The surface to be covered here is mostly β-strand, and it is chemically mixed. Greasy and aromatic side chains (Met64, Leu75, Tyr77, Leu83, Phe98, Phe201) lie among polar or charged ones (His55, Ser66, Asp84, Asp86), with loops around Pro61, Leu85 and Leu178 at the margins. A binder has to bury the greasy part without stranding polar groups. The target is a DUF2804 domain-containing protein from *Pseudomonas aeruginosa*. Every structure and every binding effect below was computed from models, and none was measured.

Target sequence: MNGTAADTLAVSPPPLRNLCDSHGRLDPRAVGWSARPRVLCHIPGHFGRRKRWNHWCIVSPGWMLSLTIADLDYLTYGAAYFLDLDSGQAVAHTQIRFFGLGCQLPDEPQASHAFEHPRLQLRFDEQPGRLRVTGQAPDLGGLPLELALEVRRPSHLESVNLVVPMGEHTFHACSRQLGLPISGCLQLGRRRYDCQAGQSFAALDFGRGVWPLHTYWTRAAVSYTHLRAHETLAKLVCRLLLEKKKKEYK

The starting minibinder has two N-terminal strands, a loop, and two helices. It was the first parent, the design against which each mutant was compared.

Starting design: MRIFIFPINKNKLLVVIIGDKGVKEMLKQLEEQLDFLLKNGKITKELYEEVKKKAKKTEKIFS

Computed backbone of the complex, before any changes:
Amino acid sequence: MNGTAADTLAVSPPPLRNLCDSHGRLDPRAVGWSARPRVLCHIPGHFGRRKRWNHWCIVSPGWMLSLTIADLDYLTYGAAYFLDLDSGQAVAHTQIRFFGLGCQLPDEPQASHAFEHPRLQLRFDEQPGRLRVTGQAPDLGGLPLELALEVRRPSHLESVNLVVPMGEHTFHACSRQLGLPISGCLQLGRRRYDCQAGQSFAALDFGRGVWPLHTYWTRAAVSYTHLRAHETLAKLVCRLLLEKKKKEYK
Amino acid sequence: MRIFIFPINKNKLLVVIIGDKGVKEMLKQLEEQLDFLLKNGKITKELYEEVKKKAKKTEKIFS
Repeated sequence: MNGTAADTLAVSPPPLRNLCDSHGRLDPRAVGWSARPRVLCHIPGHFGRRKRWNHWCIVSPGWMLSLTIADLDYLTYGAAYFLDLDSGQAVAHTQIRFFGLGCQLPDEPQASHAFEHPRLQLRFDEQPGRLRVTGQAPDLGGLPLELALEVRRPSHLESVNLVVPMGEHTFHACSRQLGLPISGCLQLGRRRYDCQAGQSFAALDFGRGVWPLHTYWTRAAVSYTHLRAHETLAKLVCRLLLEKKKKEYK
Repeated sequence: MRIFIFPINKNKLLVVIIGDKGVKEMLKQLEEQLDFLLKNGKITKELYEEVKKKAKKTEKIFS
């Protein structure tokens, strides 16, 4: 029990509202916008159609770092992208796995997560008021990467939190948390890049949803229909779904 | 961008598209963060303009 007879003086935080019922159907009461995360994004069922990711973008006056952990049921991956804004150097690595192997993604934005593979390890360890970020990649565009960062979570900082239906059985939940103070450093090859107090910040793009399946014959038609549906929803509520859809492949 | 295709049955394929976070997408996210930080008083205007200038220079390299 999380409570005892003596704990009537201590009020537990209200529980997060479930995104779905036990059958994976979107709860209409979860739909909408909020300034703080309020939804537990567990999605039972729908294997093959679930889209789950935590994408971090760290910005500092002279460099950027992007870290991604994604689990798309059949396909799972981690990624790191680094950009030096003074030199123009850009290096990246995307590491593919399958069926969730090595991937730990939680059902809420403020929780630990990790991606494990010999070629890319990312760990996000949640503690009260802070998130410790560690990681290693032996070959990020030919250079070894080591991370030792810490994100602070000020209690007053608001976020953009959104749940939208997309179709009868499809929907998306997101949390966008900007302006999180970050400290620490990274090593890339022989170069060290430091966070600067008051000038380095992190942002989280947390996404959880159920999206339509695609086929090769209907891939072009589904991709255009899928992109138009997401562009419509994203333009109204969240822009995260728009950026993927403008490119066509031969 | 990477495309993965998983045959589910005779009539269904699962198509998964992984878009790389290219330099242009990173710079778009940088600009969004810079705008947010300036609007909320988290950075000075001088720092905002300095970093935005660097982002524009970088964007030209990768255009």

The first mutant carried Lys21Leu, Glu25Asp, Lys28Leu and Gln33Phe. All told, it was predicted to bind far more weakly, so the parent stayed. In the parent, loop residue Lys21 lay against target His55, and Gln33, on the first helix, hydrogen-bonded to the backbone of Cys57 while touching Val59 and Ala203. Glu25 and Lys28 had no steady partner. The model could not place the mutant reliably, so its contacts explain nothing and no single edit can be blamed.

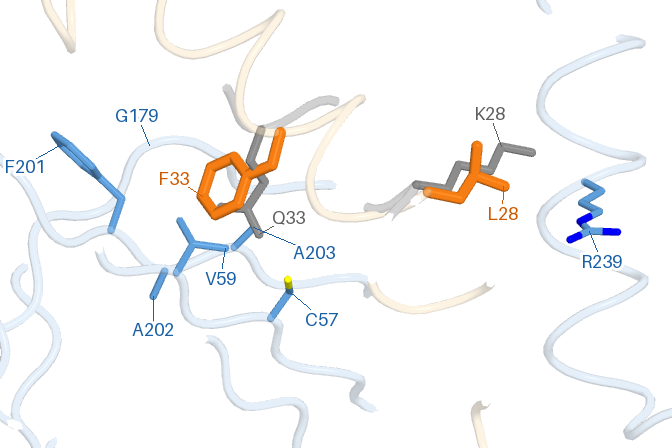
Close-up of Gln33Phe and Lys28Leu, old side chains gray and new ones orange, with target residues including Cys57, Val59, Phe201 and Ala203 in blue. Each close-up shows one of several predicted models, with close polar atoms joined by dashes; the text goes by what most predictions agree on, which may be fewer bonds.

The next mutant combined Ile5Val, Lys12Tyr, Ile18Asn and Glu32Lys. What it did to predicted binding was reduce it, by a wide margin, and the parent was kept. Ile18, on the second strand, had packed against target Leu75 and Tyr77; Glu32, on the first helix, had formed a salt bridge with Arg176. Lys12 had only grazed Thr215, and Ile5 had touched nothing steadily. No trustworthy placement came back. One plausible cost is asparagine's polar amide at a greasy spot.

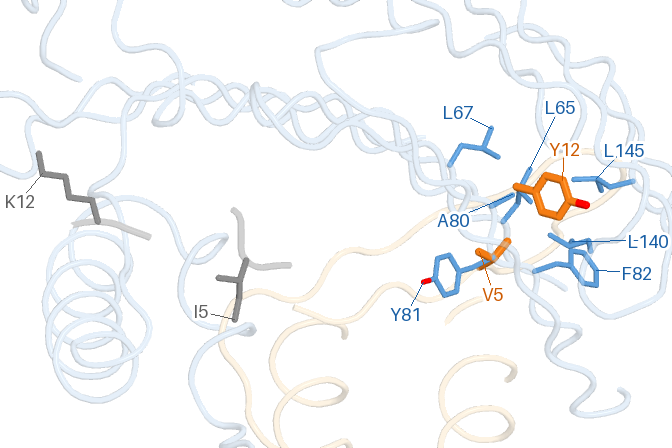
Close-up of Lys12Tyr and Ile5Val laid onto the earlier design's pose, with target residues including Leu65, Tyr81 and Phe82.

Then came Lys12Arg, Gly19Pro, Gln33Phe and Val51Gln. The mutant's modelled grip on the target tightened, and it became the parent. Phe33 gave up glutamine's hydrogen bond but spread over Cys57, Val59, Phe201, Ala202 and Ala203. On the second helix, Gln51 kept valine's contact with Pro61 and added a side-chain hydrogen bond to the backbone of Gly62. Pro19 reached Leu233, while Arg12 found no steady partner. The pose shifted, costing Glu32's salt bridge and Lys54's hydrogen bond to the Pro61 backbone. The likeliest gain was an aromatic ring on a largely nonpolar patch, though the edits were not separated, and Gln33Phe had also been part of the failed first mutant.

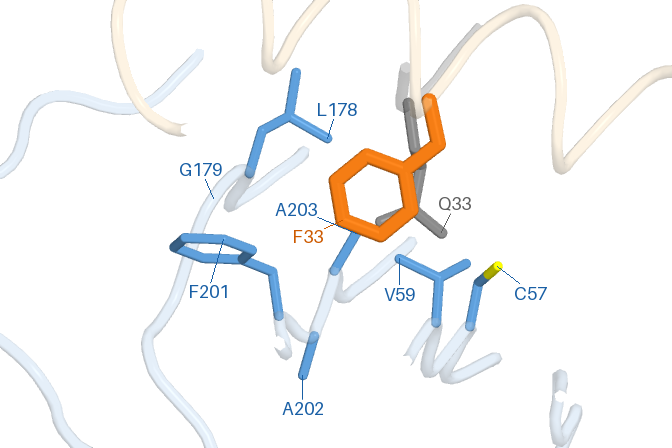
Close-up of Gln33Phe, with target residues including Cys57, Val59, Phe201, Ala202 and Ala203.

Onto this parent went Arg2Lys, Phe36Trp, Lys42Leu and Gln51Asn. Binding after these edits was predicted to be weaker, and the parent stood. Arg2, on the first strand, had hydrogen-bonded to the backbone of Thr94; Lys2 only brushed Thr94 and Ile96. Trp36 kept Leu178 and added Gly179, and Leu42 still met Phe201. Asn51 held the hydrogen bond to Gly62 but lost Pro61, probably because its side chain is shorter than glutamine's.

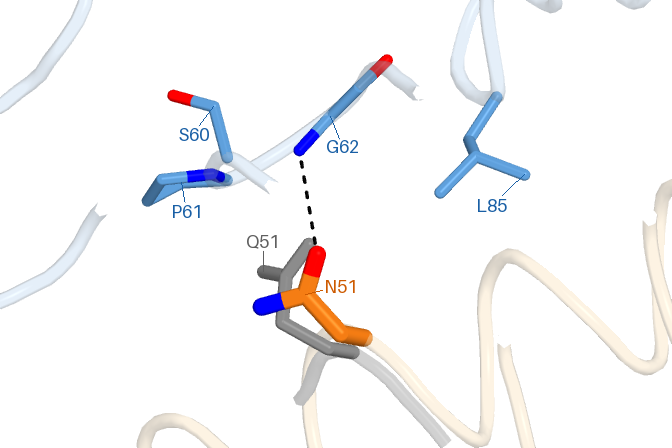
Close-up of Gln51Asn, with target residues Ser60, Pro61, Gly62 and Leu85.

Val16Lys, Ile18Gly, Pro19Gly and Lys21Pro were tried together. Taken as a set, they appeared in the model to disfavor binding strongly, and the parent was retained. Val16 had packed on Leu75, Ile18 on Leu75 and Tyr77, and Pro19 on Leu233; all three replacements lost steady contact. Pro21 lost lysine's hydrogen bond to Ser66 and merely grazed Tyr81. The pose moved, and Phe4 let go of Leu75 and Ile96. A charged lysine and a bare glycine were presumably poor cover for this greasy strand surface.

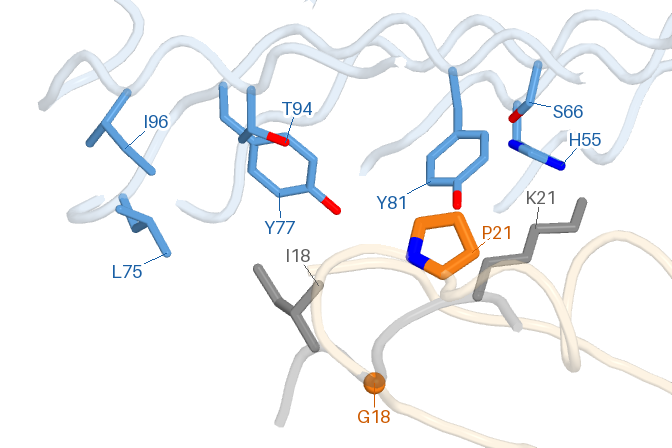
Close-up of Lys21Pro and Ile18Gly, with target residues including His55, Ser66, Leu75, Tyr77 and Tyr81.

Another mutant held Asp20Leu, Phe36Tyr, Leu37Lys and Lys42Glu. All told, it was predicted to bind much more weakly, and the parent was unchanged. Phe36 had packed on Leu178, and Leu37 and Lys42 on Phe201; Asp20 had no steady contact. The mutant had no dependable pose to compare. Replacing greasy Leu37 with a charged side chain may have contributed.

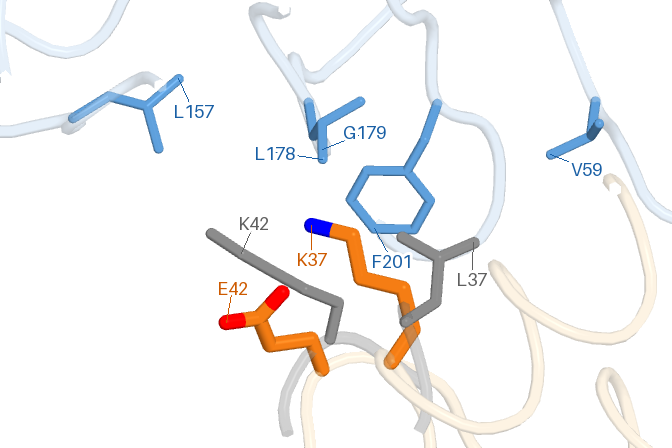
Close-up of Lys42Glu and Leu37Lys laid onto the earlier design's pose, with target residues including Val59, Leu178 and Phe201.

Phe4Tyr, Ile18Leu, Pro19Ile and Leu27Val followed. What this mutant did to predicted binding was again a large reduction, so the parent carried on. Tyr4 kept Ile96 and Phe98 but lost Leu75. Leu18 traded Leu75 for Ile96, and Ile19 swapped Leu233 for faint touches on Tyr81 and Leu227. On the first helix, Val27 scarcely met Leu83, where leucine had packed firmly; the smaller side chain probably filled that space less well.

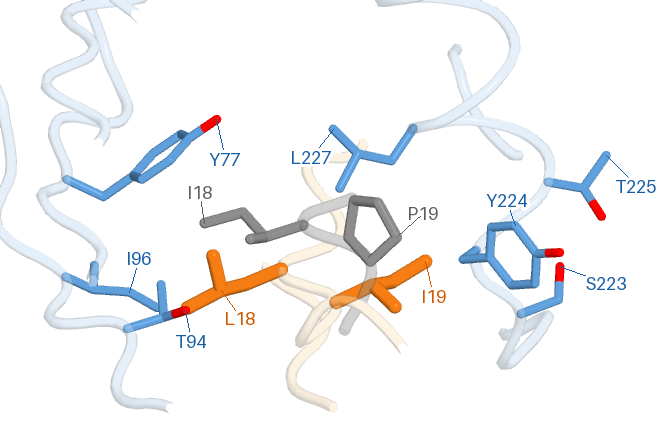
Close-up of Ile18Leu and Pro19Ile, with target residues including Tyr77, Thr94, Ile96 and Leu227.

The mutant with Leu14Phe, Leu27Ile, Gln51Asp and Ala55Ser came next. Its modelled grip loosened badly, and the parent remained. Leu14, on the second strand, had packed on Tyr74, Leu27 on Leu83, and Gln51 on Pro61 and Gly62, while Ala55 lay only lightly near Leu85. With the mutant's pose unresolved, the cause stays open, though aspartate, shorter than glutamine and charged, may have been a poor substitute at 51.

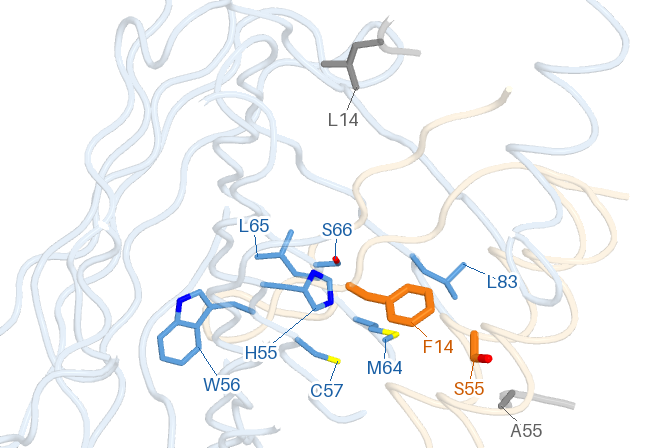
Close-up of Leu14Phe and Ala55Ser laid onto the earlier design's pose, with target residues including His55, Met64, Ser66 and Leu83.

Phe4Tyr returned with Arg12Asp, Leu13Asn and Leu30Phe. Binding after these edits was predicted to be far weaker, and the parent held. Phe30, on the first helix, kept leucine's contacts with Val59, Met64 and Leu85. Tyr4 kept only Leu75, losing Ile96 and Phe98. Asp12 touched nothing, and Asn13 exchanged a graze on Trp217 for one on His214. Tyrosine's polar hydroxyl may have been unwelcome at strand position 4.

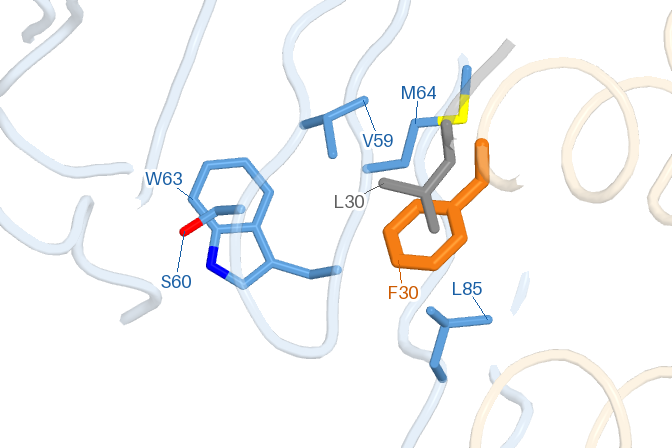
Close-up of Leu30Phe, with target residues Val59, Ser60, Trp63, Met64 and Leu85.

Met1Leu, Lys42Arg, Ile43Leu and Lys54Ala were combined. Taken together, they appeared in the model to disfavor binding heavily, leaving the parent in place. Met1 had touched Leu236, and loop residues Lys42 and Ile43 had packed on Phe201. Lys54, on the second helix, had packed on Leu85 and Asp86 and formed a salt bridge with Asp86. The new contacts could not be read with confidence, but alanine has no charge to offer Asp86, a probable loss.

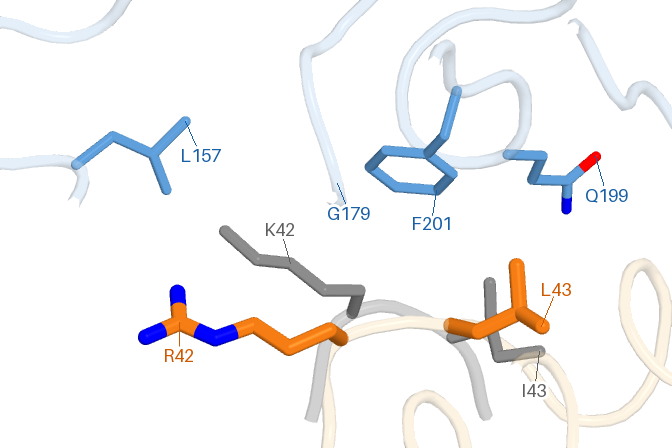
Close-up of Lys42Arg and Ile43Leu laid onto the earlier design's pose, with target residues Leu157, Gly179, Gln199 and Phe201.

Phe4Tyr, Phe33Trp, Leu37Lys and Lys54Ile made up another mutant. All told, it was predicted to bind far more weakly, and the parent was kept. These edits altered four established contacts: Phe4 on the strand patch, Phe33 across Cys57 to Ala203, Leu37 on Phe201, and Lys54 on Asp86. The model settled on no firm arrangement. Isoleucine at 54 is greasy but uncharged, so the salt bridge could not survive; how much that mattered was not isolated.

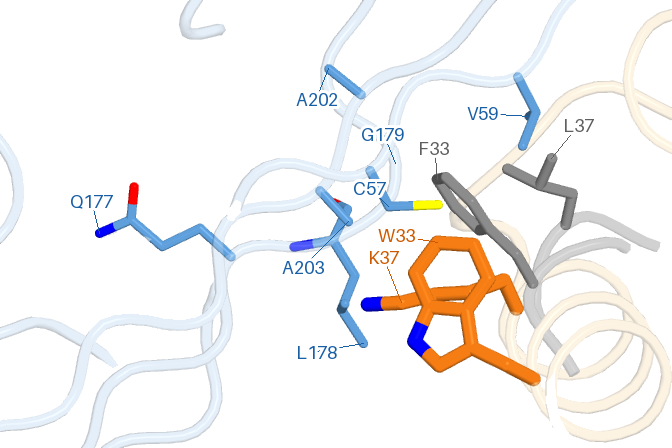
Close-up of Phe33Trp and Leu37Lys laid onto the earlier design's pose, with target residues including Cys57, Val59, Leu178 and Ala203.

Arg2Phe, Phe36Tyr, Thr58Val and Phe62Tyr were introduced together. What this mutant did to predicted binding was improve it, and it became the parent. Phe2 dropped arginine's hydrogen bond but packed on both Thr94 and Ile96. Tyr36 stayed on Leu178. On the second helix, Val58 exchanged a hydrogen bond to the Leu85 backbone for packing on Leu85 and Gly88, and Tyr62 turned packing on Gly88 into a side-chain hydrogen bond to its backbone. Tyrosine's hydroxyl, which phenylalanine lacks, probably helped there, but credit belongs to the set.

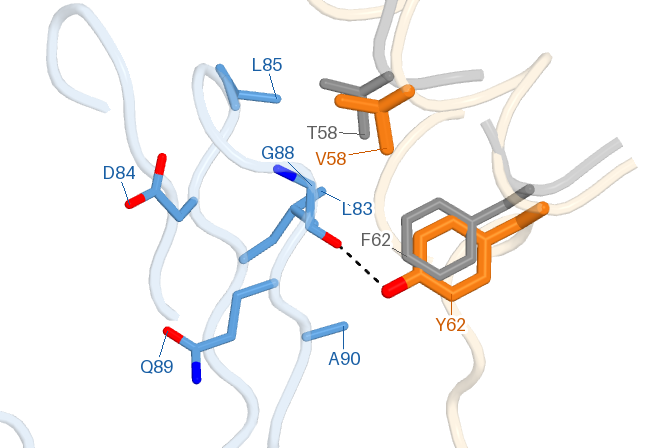
Close-up of Thr58Val and Phe62Tyr, with target residues including Leu83, Leu85, Gly88 and Ala90.

Against the new parent stood Phe4Leu, Lys21His, Lys28Glu and Leu30Trp. The mutant's modelled grip loosened, and the parent stayed. Trp30 gained contacts with Cys57, Leu65 and Leu83 and hydrogen bonds to Ser66 and the Leu65 backbone. Elsewhere, Leu4 lost Ile96 and Phe98, His21 lost lysine's side-chain hydrogen bonds to His55 and Ser66, Phe6 left Leu75, and Met26 left Met64 and Leu83. Glu28 touched nothing steadily. Tryptophan's bulk may have displaced its neighbours; more contacts at one position did not mean a better design.

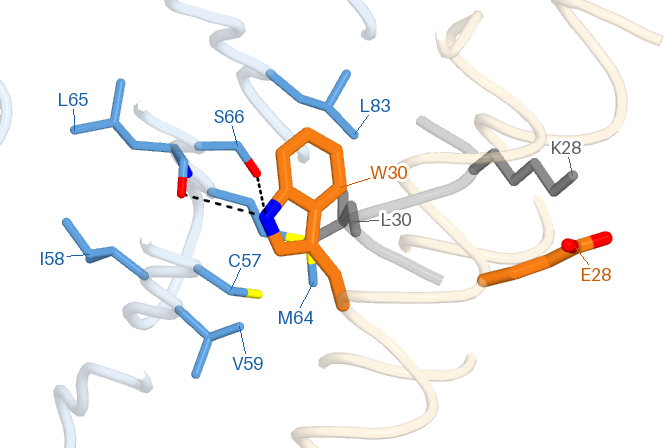
Close-up of Leu30Trp and Lys28Glu, with target residues including Cys57, Val59, Met64, Leu65, Ser66 and Leu83.

Arg12Lys, Ile17Glu, Lys21Met and Val23Pro were tested as a group. Binding after these edits was predicted to be about the same, so the parent was not replaced. Met21 lost both side-chain hydrogen bonds but packed on His55 and Tyr81 and kept its backbone hydrogen bond to Tyr81. Glu17 met Tyr249, Pro23 packed on Ala90, and Lys12 stayed idle. Meanwhile Phe2 lost Ile96, Phe4 lost Phe98 and Gln29 lost Cys57. Gains and losses may simply have offset one another.

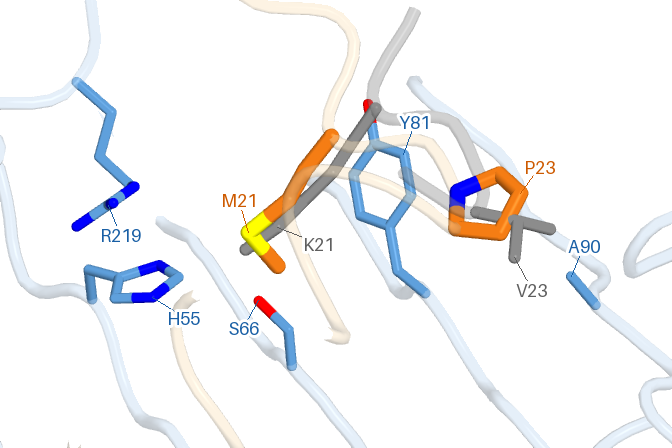
Close-up of Lys21Met and Val23Pro, with target residues His55, Ser66, Tyr81, Ala90 and Arg219.

Met1Ile, Leu27Ile, Leu30Ile and Tyr62Phe formed one more mutant. Taken as a set, they appeared in the model to disfavor binding by a large margin, and the parent stood. Ile30 kept Met64 but lost Val59 and Leu85. Ile27 still packed on Leu83, and Ile1 only skimmed Tyr224. Phe62 sat on Gly88 without tyrosine's hydrogen bond, which may be part of the cost. The pose also shifted, and Lys54 lost Leu85.

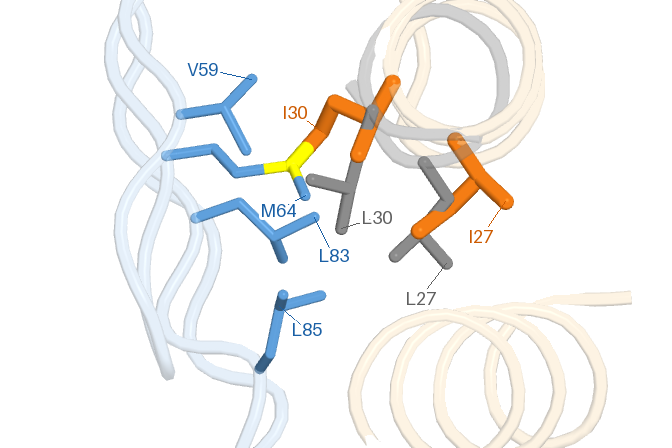
Close-up of Leu30Ile and Leu27Ile, with target residues Val59, Met64, Leu83 and Leu85.

The best design overall was therefore the mutant that brought in Phe2, Tyr36, Val58 and Tyr62 on top of Arg12, Pro19, Phe33 and Gln51. It was predicted to bind better than the starting design.

Final design: MFIFIFPINKNRLLVVIIPDKGVKEMLKQLEEFLDYLLKNGKITKELYEEQKKKAKKVEKIYS

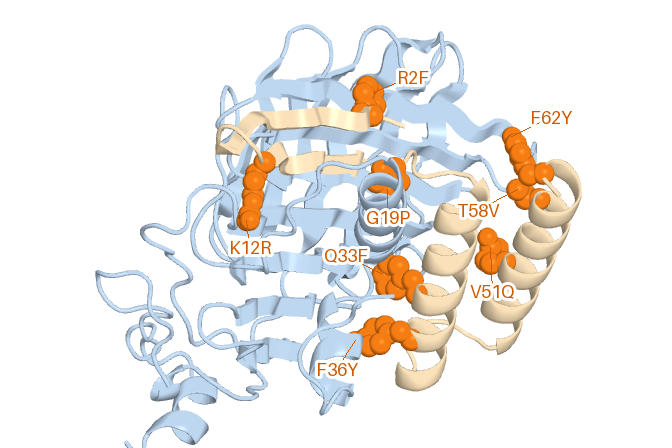
The whole final complex, target pale blue and binder pale orange, with the side chains that differ from the start as orange spheres.

What this target seems to want, as far as the predictions go, is a greasy strand face with selective polar contacts around it. They favor phenylalanine at 4, over Leu75, Ile96 and Phe98; tyrosine and leucine there appeared only in weaker mutants. Ile18 suits Leu75 and Tyr77, and asparagine, glycine and leucine all came with large losses. On the first helix, leucine is favored at 27, 30 and 37, and phenylalanine at 33, beside Val59 and Phe201, though its success depended on the accompanying edits. On the second helix, Gln51 spans Pro61 and Gly62, Lys54 answers Asp86, and Tyr62 reaches the Gly88 backbone. Lys21 looks more negotiable, since methionine appeared in a mutant of about equal predicted strength. The things to avoid are charge at 16 or 37, shortened side chains at 27 or 51, and loss of the positive charge at 54. Because edits always came in groups, each of these remains a lead to be tested singly.